The target is a bacterial DUF3303 family protein.

Target sequence: MLHMVITRHSPESCPGREGNESVHPCLTSMEEFMKQRGVGIVGRWADPPAHVNYMVLDAPNAHVIQELFMESGLFAYTVTDIRPILSMDEQP

Starting minibinder sequence: SSYYSKERLKELFARGLRNIIDAPDFSEERAVEAFARMGRDLNDDMTAEELKALGREVIREVRAEQ

Predicted structure:
């Protein structure tokens, strides 16, 4: 099931900011956990001036995605909105 | 009606904390607030204040492992 995952971070929490190196292990763990659980990445996009990232993930439900953010530690740096979506081009 | 048990929430939070708790930019207050916000989505049997208290307990437990 596809989900639009929108993450917002403050300028102070930006991964690119000097002194915010703690985010990098969280990002690495997130990718590892996605592989382990069979969560597919359809696409990832960044809007750096807005401090927002977009992902389309293929996961069983939104709770699995929330679990990934919690156990990776990313939840402490971002506010995440997860919305189930359907492909308009691949409908049965 | 709770999708995740209290024990499962503690486990998930502890895993995340081990990635971030020793960082110079770690904020206990921010982490506890974020935990409570996400925990309300995953377990609606606990109040926000109960989840914050649980979060502080887990932080103490993870620090004691150090």
């Amino acid at each position: 099931m596809l989900h639009m995952v929108i993450t917002r971070h403050s300028p102070e929490s930006c991964p690119g900011r000097e002194g915010n190196e703690s985010v990098h292990p969280c990002l690495t763990s997130m990718e590892e956990f996605m592989k382990q659980r069979g969560v597919g990445i359809v696409g990832r996009w960044a809007d750096p001036p807005a401090h927002v990232n977009y992902m389309v993930l293929d996961a069983p439900n939104a709770h699995v995605i929330q679990e990934l953010f919690m156990e990776s530690g990313l939840f402490a740096y971002t506010v995440t909105d997860i919305r189930p979506i359907l492909s308009m081009d691949e409908q049965p | 009606s709770s999708y995740y048990s209290k024990e499962r929430l503690k486990e998930l939070f502890a895993r995340g904390l081990r990635n971030i708790i020793d960082a110079p930019d770690f904020s206990e207050e921010r982490a506890v607030e974020a935990f409570a916000r996400m925990g309300r989505d995953l377990n609606d049997d606990m109040t926000a204040e109960e989840l914050k208290a649980l979060g502080r307990e887990v932080i103490r437990e993870v620090r004691a492992e150090q």

All structures and binding outcomes described here are computed predictions, not laboratory measurements.

The first mutant changes Arg15 to Val and Gly16 to Arg in the binder's first helix, and is expected to bind far more weakly than the starting design. Originally, Arg15 forms a salt bridge with target Glu71, and Gly16 makes a backbone-to-backbone hydrogen bond with the same residue. Such a close approach may leave no room for arginine, but the mutant cannot be placed reliably on the target, so this remains conjecture. Neither edit is kept.

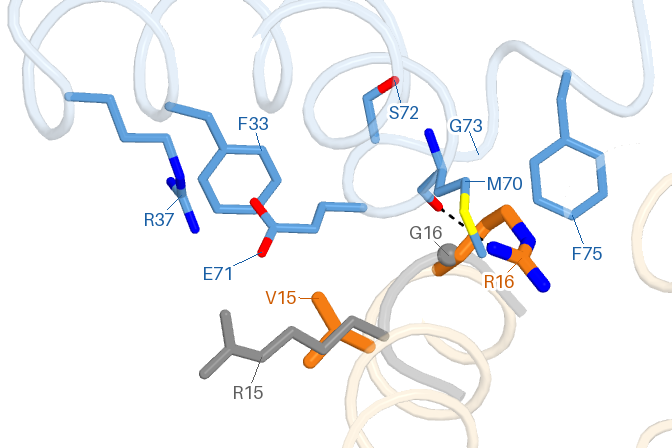
Binder edits Arg15 to Val and Gly16 to Arg near target Arg37, Glu71 and Ser72, with old side chains gray, new ones orange and target residues blue. The close-ups each come from a single predicted structure, whose polar contacts are dashed; the discussion ignores those that don't recur across predictions.

A mutant with Ala34 to Lys and Leu42 to Phe, both in the second helix, is predicted to associate about as readily as the starting design. Where Ala34 simply rests on target Phe75, lysine also touches Ala76 and hydrogen-bonds to the target backbone at Phe75 and Thr78. Phe42 lies against target His63 and Gln66, as leucine does. The added contacts bring no evident net gain, and the starting design stays.

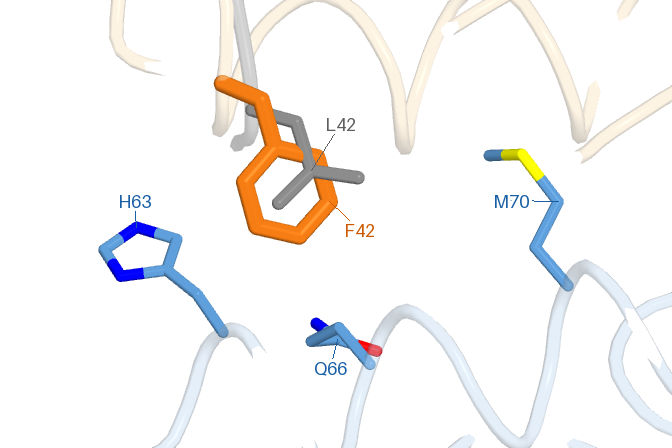
Binder Leu42 to Phe, with target His63, Gln66 and Met70.

With Leu12 to Phe and Asn19 to Phe applied to the first helix, predicted binding is greatly reduced. Leu12 normally fits against target Glu67, Met70 and Glu71, while Asn19 hydrogen-bonds to target Ser29 and the backbone of Ser72. Phenylalanine has no polar side-chain group and may be too bulky at either site, although the mutant yields no dependable structure to confirm this. The edits are dropped.

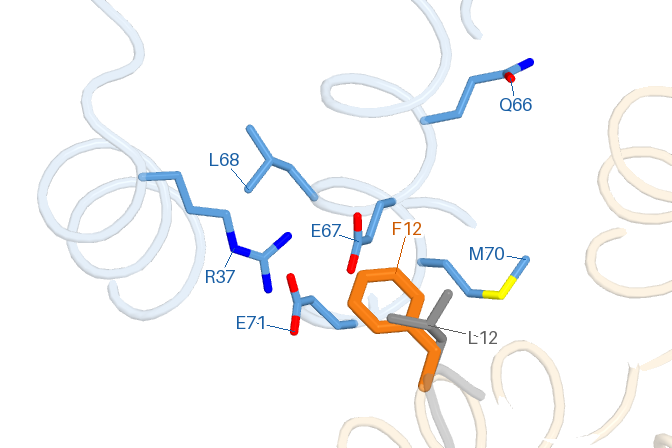
Binder Leu12 to Phe, laid onto the earlier design's pose, with target Glu67, Met70 and Glu71.

For Tyr3 to Phe, in the binder's opening loop, together with Asn19 to Asp, the computed verdict is detrimental. The mutant's position on the target is uncertain. Phenylalanine retains the ring that Tyr3 sets against target His63, whereas aspartate adds a charge and cannot donate a hydrogen bond to the backbone of target Ser72. Chemistry casts more suspicion on the second edit, but the two are not separated, and neither is kept.

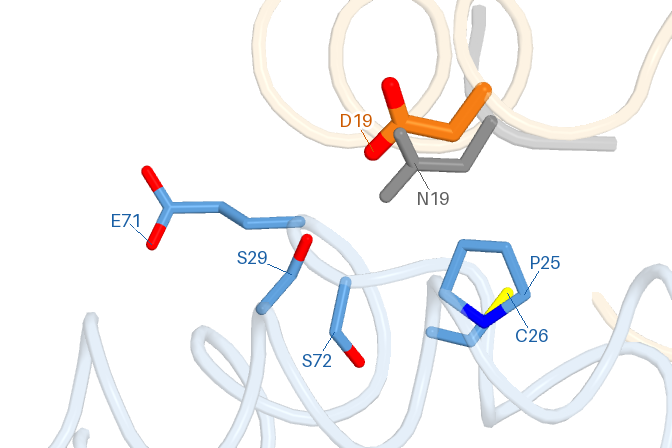
Binder Asn19 to Asp, with target Pro25, Ser29 and Ser72.

The mutant carrying Arg15 to Lys and Leu42 to Met is expected to bind more strongly than the starting design. Lys15 gives up the salt bridge but lies against target Glu71 and Phe33, still near the like charge of target Arg37. Met42 touches target Gln66 and leaves His63. Elsewhere, binder Tyr4 gains a hydrogen bond to the His63 backbone, and binder Asp41 loses its bond to Gln66. The unbranched side chains may settle more easily, though the contacts give no clear explanation. This becomes the best design so far.

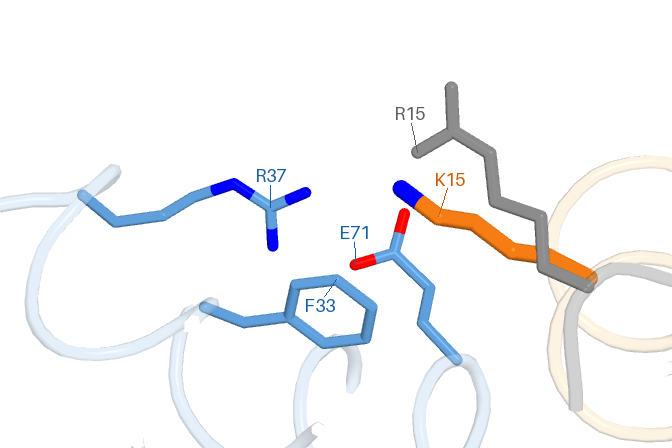
Binder Arg15 to Lys, with target Phe33, Arg37 and Glu71.

Adding Ser2 to Asn in the opening loop and Gly39 to Ala in the second helix gives a mutant predicted to associate more readily than the best design so far. Position 2 has no lasting contact before or after, and Ala39, replacing a glycine with no steady partner, only grazes target Met70. Binder Met38 shifts from target Gln66 to Phe69. Alanine favors a helix more than glycine does and may steady this segment, but neither edit can be credited alone. Both are carried forward.

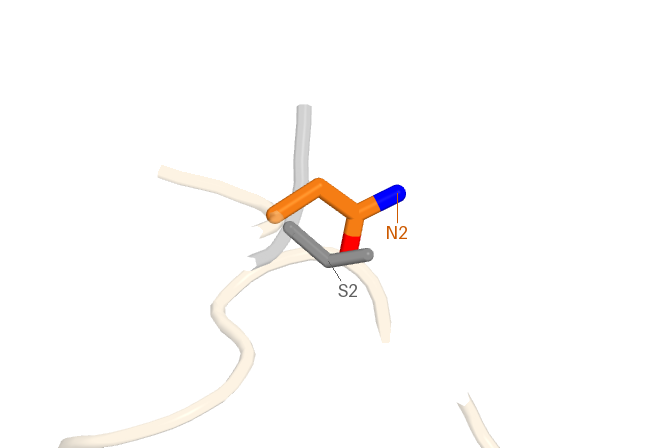
Binder Ser2 to Asn, with no target residue near enough to be drawn.

With Phe13 to His in the first helix and Met42 to Leu in the second, modelled binding is reduced. His13 still meets target Phe75, and Leu42 regains target His63 while keeping Gln66. Even the salt bridge from binder position 15 to target Glu71 returns, so the contacts do not explain the decline. Possibly the more polar histidine is a poorer partner for Phe75. The edits are discarded.

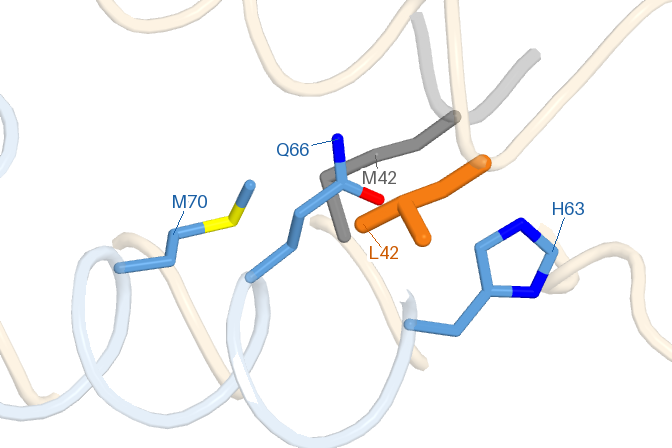
Binder Met42 to Leu, with target His63, Gln66 and Met70.

For Met38 to Asn, a lone edit in the second helix, the predicted effect is detrimental. Methionine spans a hydrophobic patch formed by target Phe69, Met70 and Phe75. Asparagine reaches only Met70 within that patch, and a new backbone hydrogen bond to target Gln66 apparently fails to compensate. The site seems to prefer a long nonpolar side chain, and Met38 stays.

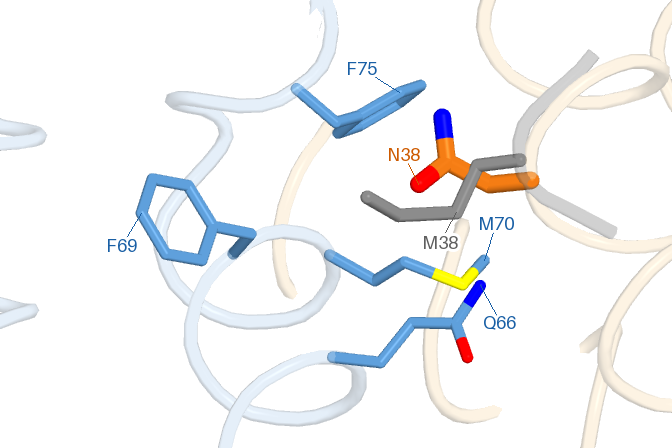
Binder Met38 to Asn, with target Gln66, Phe69, Met70 and Phe75.

The mutant combining Tyr4 to Phe in the opening loop with Leu12 to Glu is expected to bind far more weakly than the best design so far. Phe4 still touches target Glu67 but loses tyrosine's hydrogen bonds to that residue and to the backbone of target His63. Glu12 puts a negative charge beside target Glu67 and Glu71, where leucine offers a neutral surface. Repulsion is a plausible cause, perhaps compounded by the loop edit. Neither is retained.

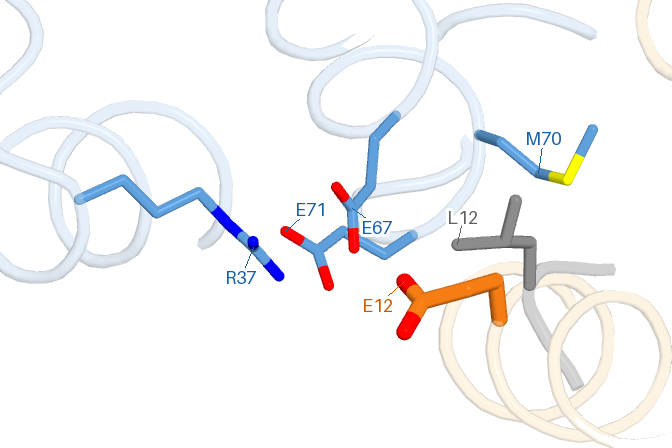
Binder Leu12 to Glu, with target Glu67, Met70 and Glu71.

Changing Tyr4 to Thr alone gives a mutant predicted to associate more readily than the best design so far. Tyrosine leans on and hydrogen-bonds with target His63 and Glu67, whereas threonine makes only a hydrogen bond to His63. The gains appear along the binder's first helix: Leu9 meets target Met70, Lys15 forms a salt bridge with target Glu71, and Ile20 reaches target Phe75, although binder Met38 leaves that ring. A smaller loop residue may let the helix seat better. The edit is carried forward.

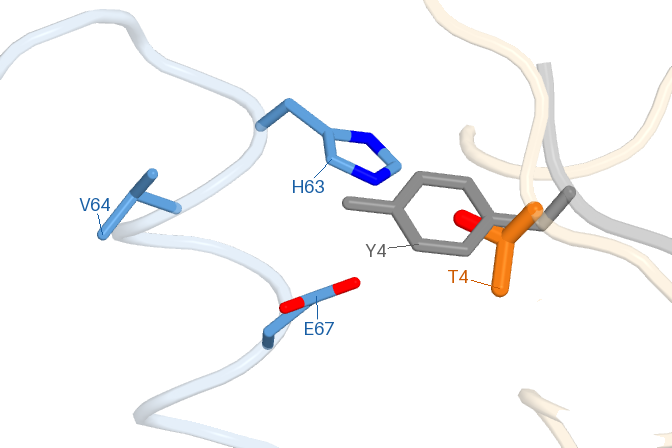
Binder Tyr4 to Thr, with target His63, Val64 and Glu67.

With Thr4 to Ser and, in the loop between the first two helices, Ala23 to Phe, predicted binding is sharply reduced. The hydrogen bond from Thr4 to target His63 disappears, as does the light touch of Ala23 on target Ser22 and Tyr77. Neither new residue finds a steady partner, and the binder shifts on the target. The large ring may not fit the earlier arrangement, or serine may anchor its loop less well. Both edits are dropped.

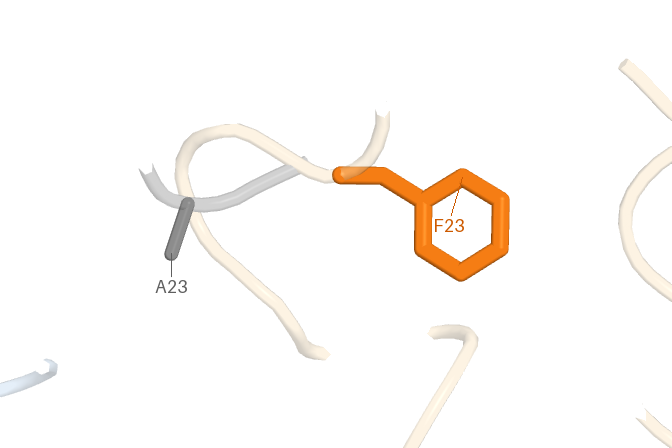
Binder Ala23 to Phe, with the old binder laid onto the new pose and no target residue near enough to be drawn.

For Asp25 to Gly in that connecting loop and Ala31 to Val in the second helix, the computed effect is inconsequential. Glycine forfeits a hydrogen bond to target Ser22, while valine settles against target Phe75, which alanine only brushes. Binder Ile20 meanwhile loses touch with target Gly73 and Phe75. Gains and losses may cancel, and the best design so far is unchanged.

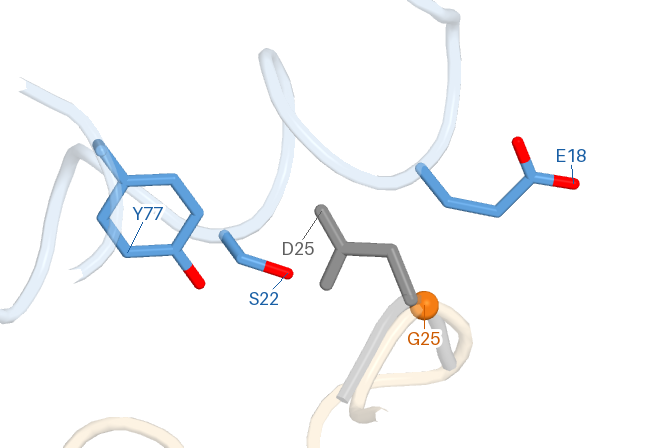
Binder Asp25 to Gly, with target Glu18, Ser22 and Tyr77.

The mutant with Arg8 to Gln and Asn19 to Asp, both in the first helix, is expected to bind much more weakly than the best design so far. Gln8 offers no stable contact in place of arginine's salt bridge to target Glu67. Asp19 merely skims target Ser29 and Ser72, where asparagine hydrogen-bonds to both and also rests on target Pro25. Either loss could matter, though Asp19 has now accompanied a decline alongside different edits. Arg8 and Asn19 stay.

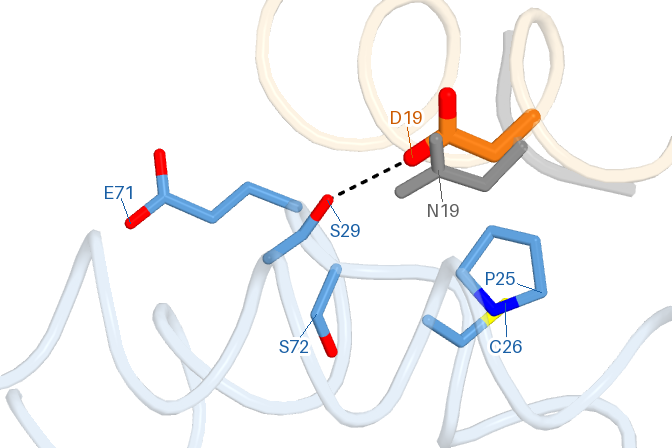
Binder Asn19 to Asp, with target Pro25, Cys26, Ser29 and Ser72.

The single mutant Lys15 to Leu is predicted to associate about as readily as the best design so far. Leucine cannot form the salt bridge with target Glu71, yet it lies against that residue as lysine does. This suggests that the charge adds little net benefit here, or that nonpolar contact can replace it. Lysine is retained.

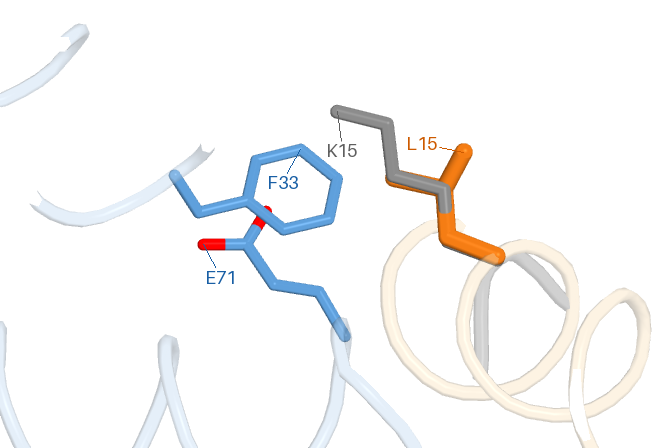
Binder Lys15 to Leu, with target Phe33 and Glu71.

With the loop edits Asn2 to Asp and Asp25 to Asn applied, modelled binding is maintained. Asn2 touches target His63 in the best design so far, and aspartate does likewise. Asn25 exchanges the hydrogen bond to target Ser22 for bonds to target Asn20 and the backbone of target Gly19. Both sites appear to tolerate either an acid or an amide, and the edits are not adopted.

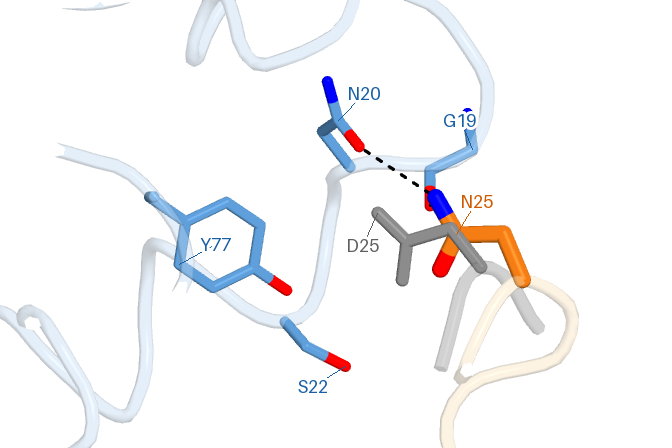
Binder Asp25 to Asn, with target Gly19, Asn20 and Ser22.

For Leu12 to Ala with Met42 to Ser, the predicted verdict is detrimental. Ala12 still touches target Met70 but no longer reaches Glu67 or Glu71. Ser42 hydrogen-bonds to target Gln66, replacing methionine's broader contact with Gln66 and Glu67. Target Glu71 also switches its salt bridge from binder Lys15 to Arg8. The shorter side chains probably leave the interface less well filled, and neither is kept.

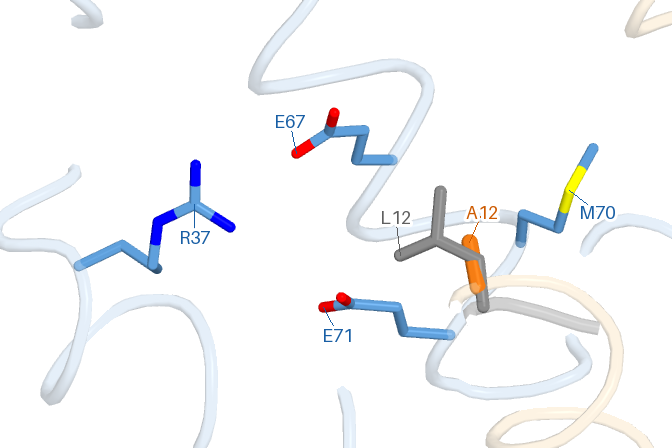
Binder Leu12 to Ala, with target Glu67, Met70 and Glu71.

The best design overall carries Ser2 to Asn, Tyr4 to Thr, Arg15 to Lys, Gly39 to Ala and Leu42 to Met. It is predicted to bind far better than the starting design, and its interface is modelled with confidence.

Final sequence: SNYTSKERLKELFAKGLRNIIDAPDFSEERAVEAFARMARDMNDDMTAEELKALGREVIREVRAEQ

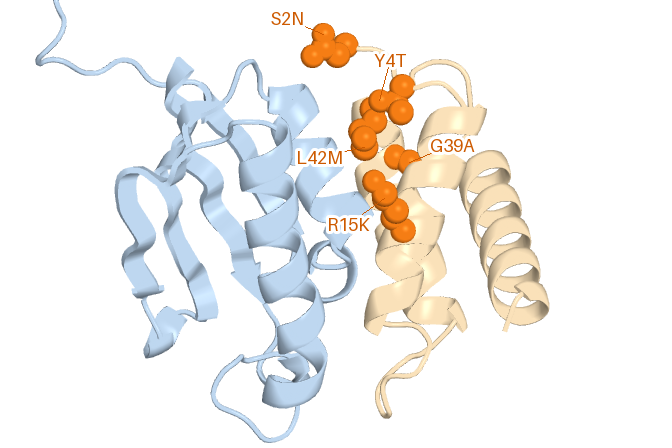
The whole final complex, with the target pale blue, the binder pale orange and the side chains that differ from the start as orange spheres.

The predictions favor a binder that covers target Phe69, Met70, Phe75 and Tyr77 with nonpolar side chains, supplied here by Leu9, Leu12, Phe13, Ile20, Ala34, Phe35 and Met38. The evidence is most direct for Met38. Around this core, they favor keeping binder Gly16 against the backbone of target Glu71, the Asn19 amide beside target Ser29 and Ser72, and Arg8 opposite target Glu67, although these are only tested in paired edits. Threonine is preferred to tyrosine at binder position 4, and Ala39 and Met42 each belong to a favorable pair. Position 15 accepts lysine or leucine, and positions 2 and 25 appear permissive.

The predictions disfavor shortening binder Met38 to a polar asparagine. With the caution that paired edits require, they also argue against an acidic, aromatic or very small residue at position 12, histidine at 13, bulk at 16 or 23, and loss of the amide at 19.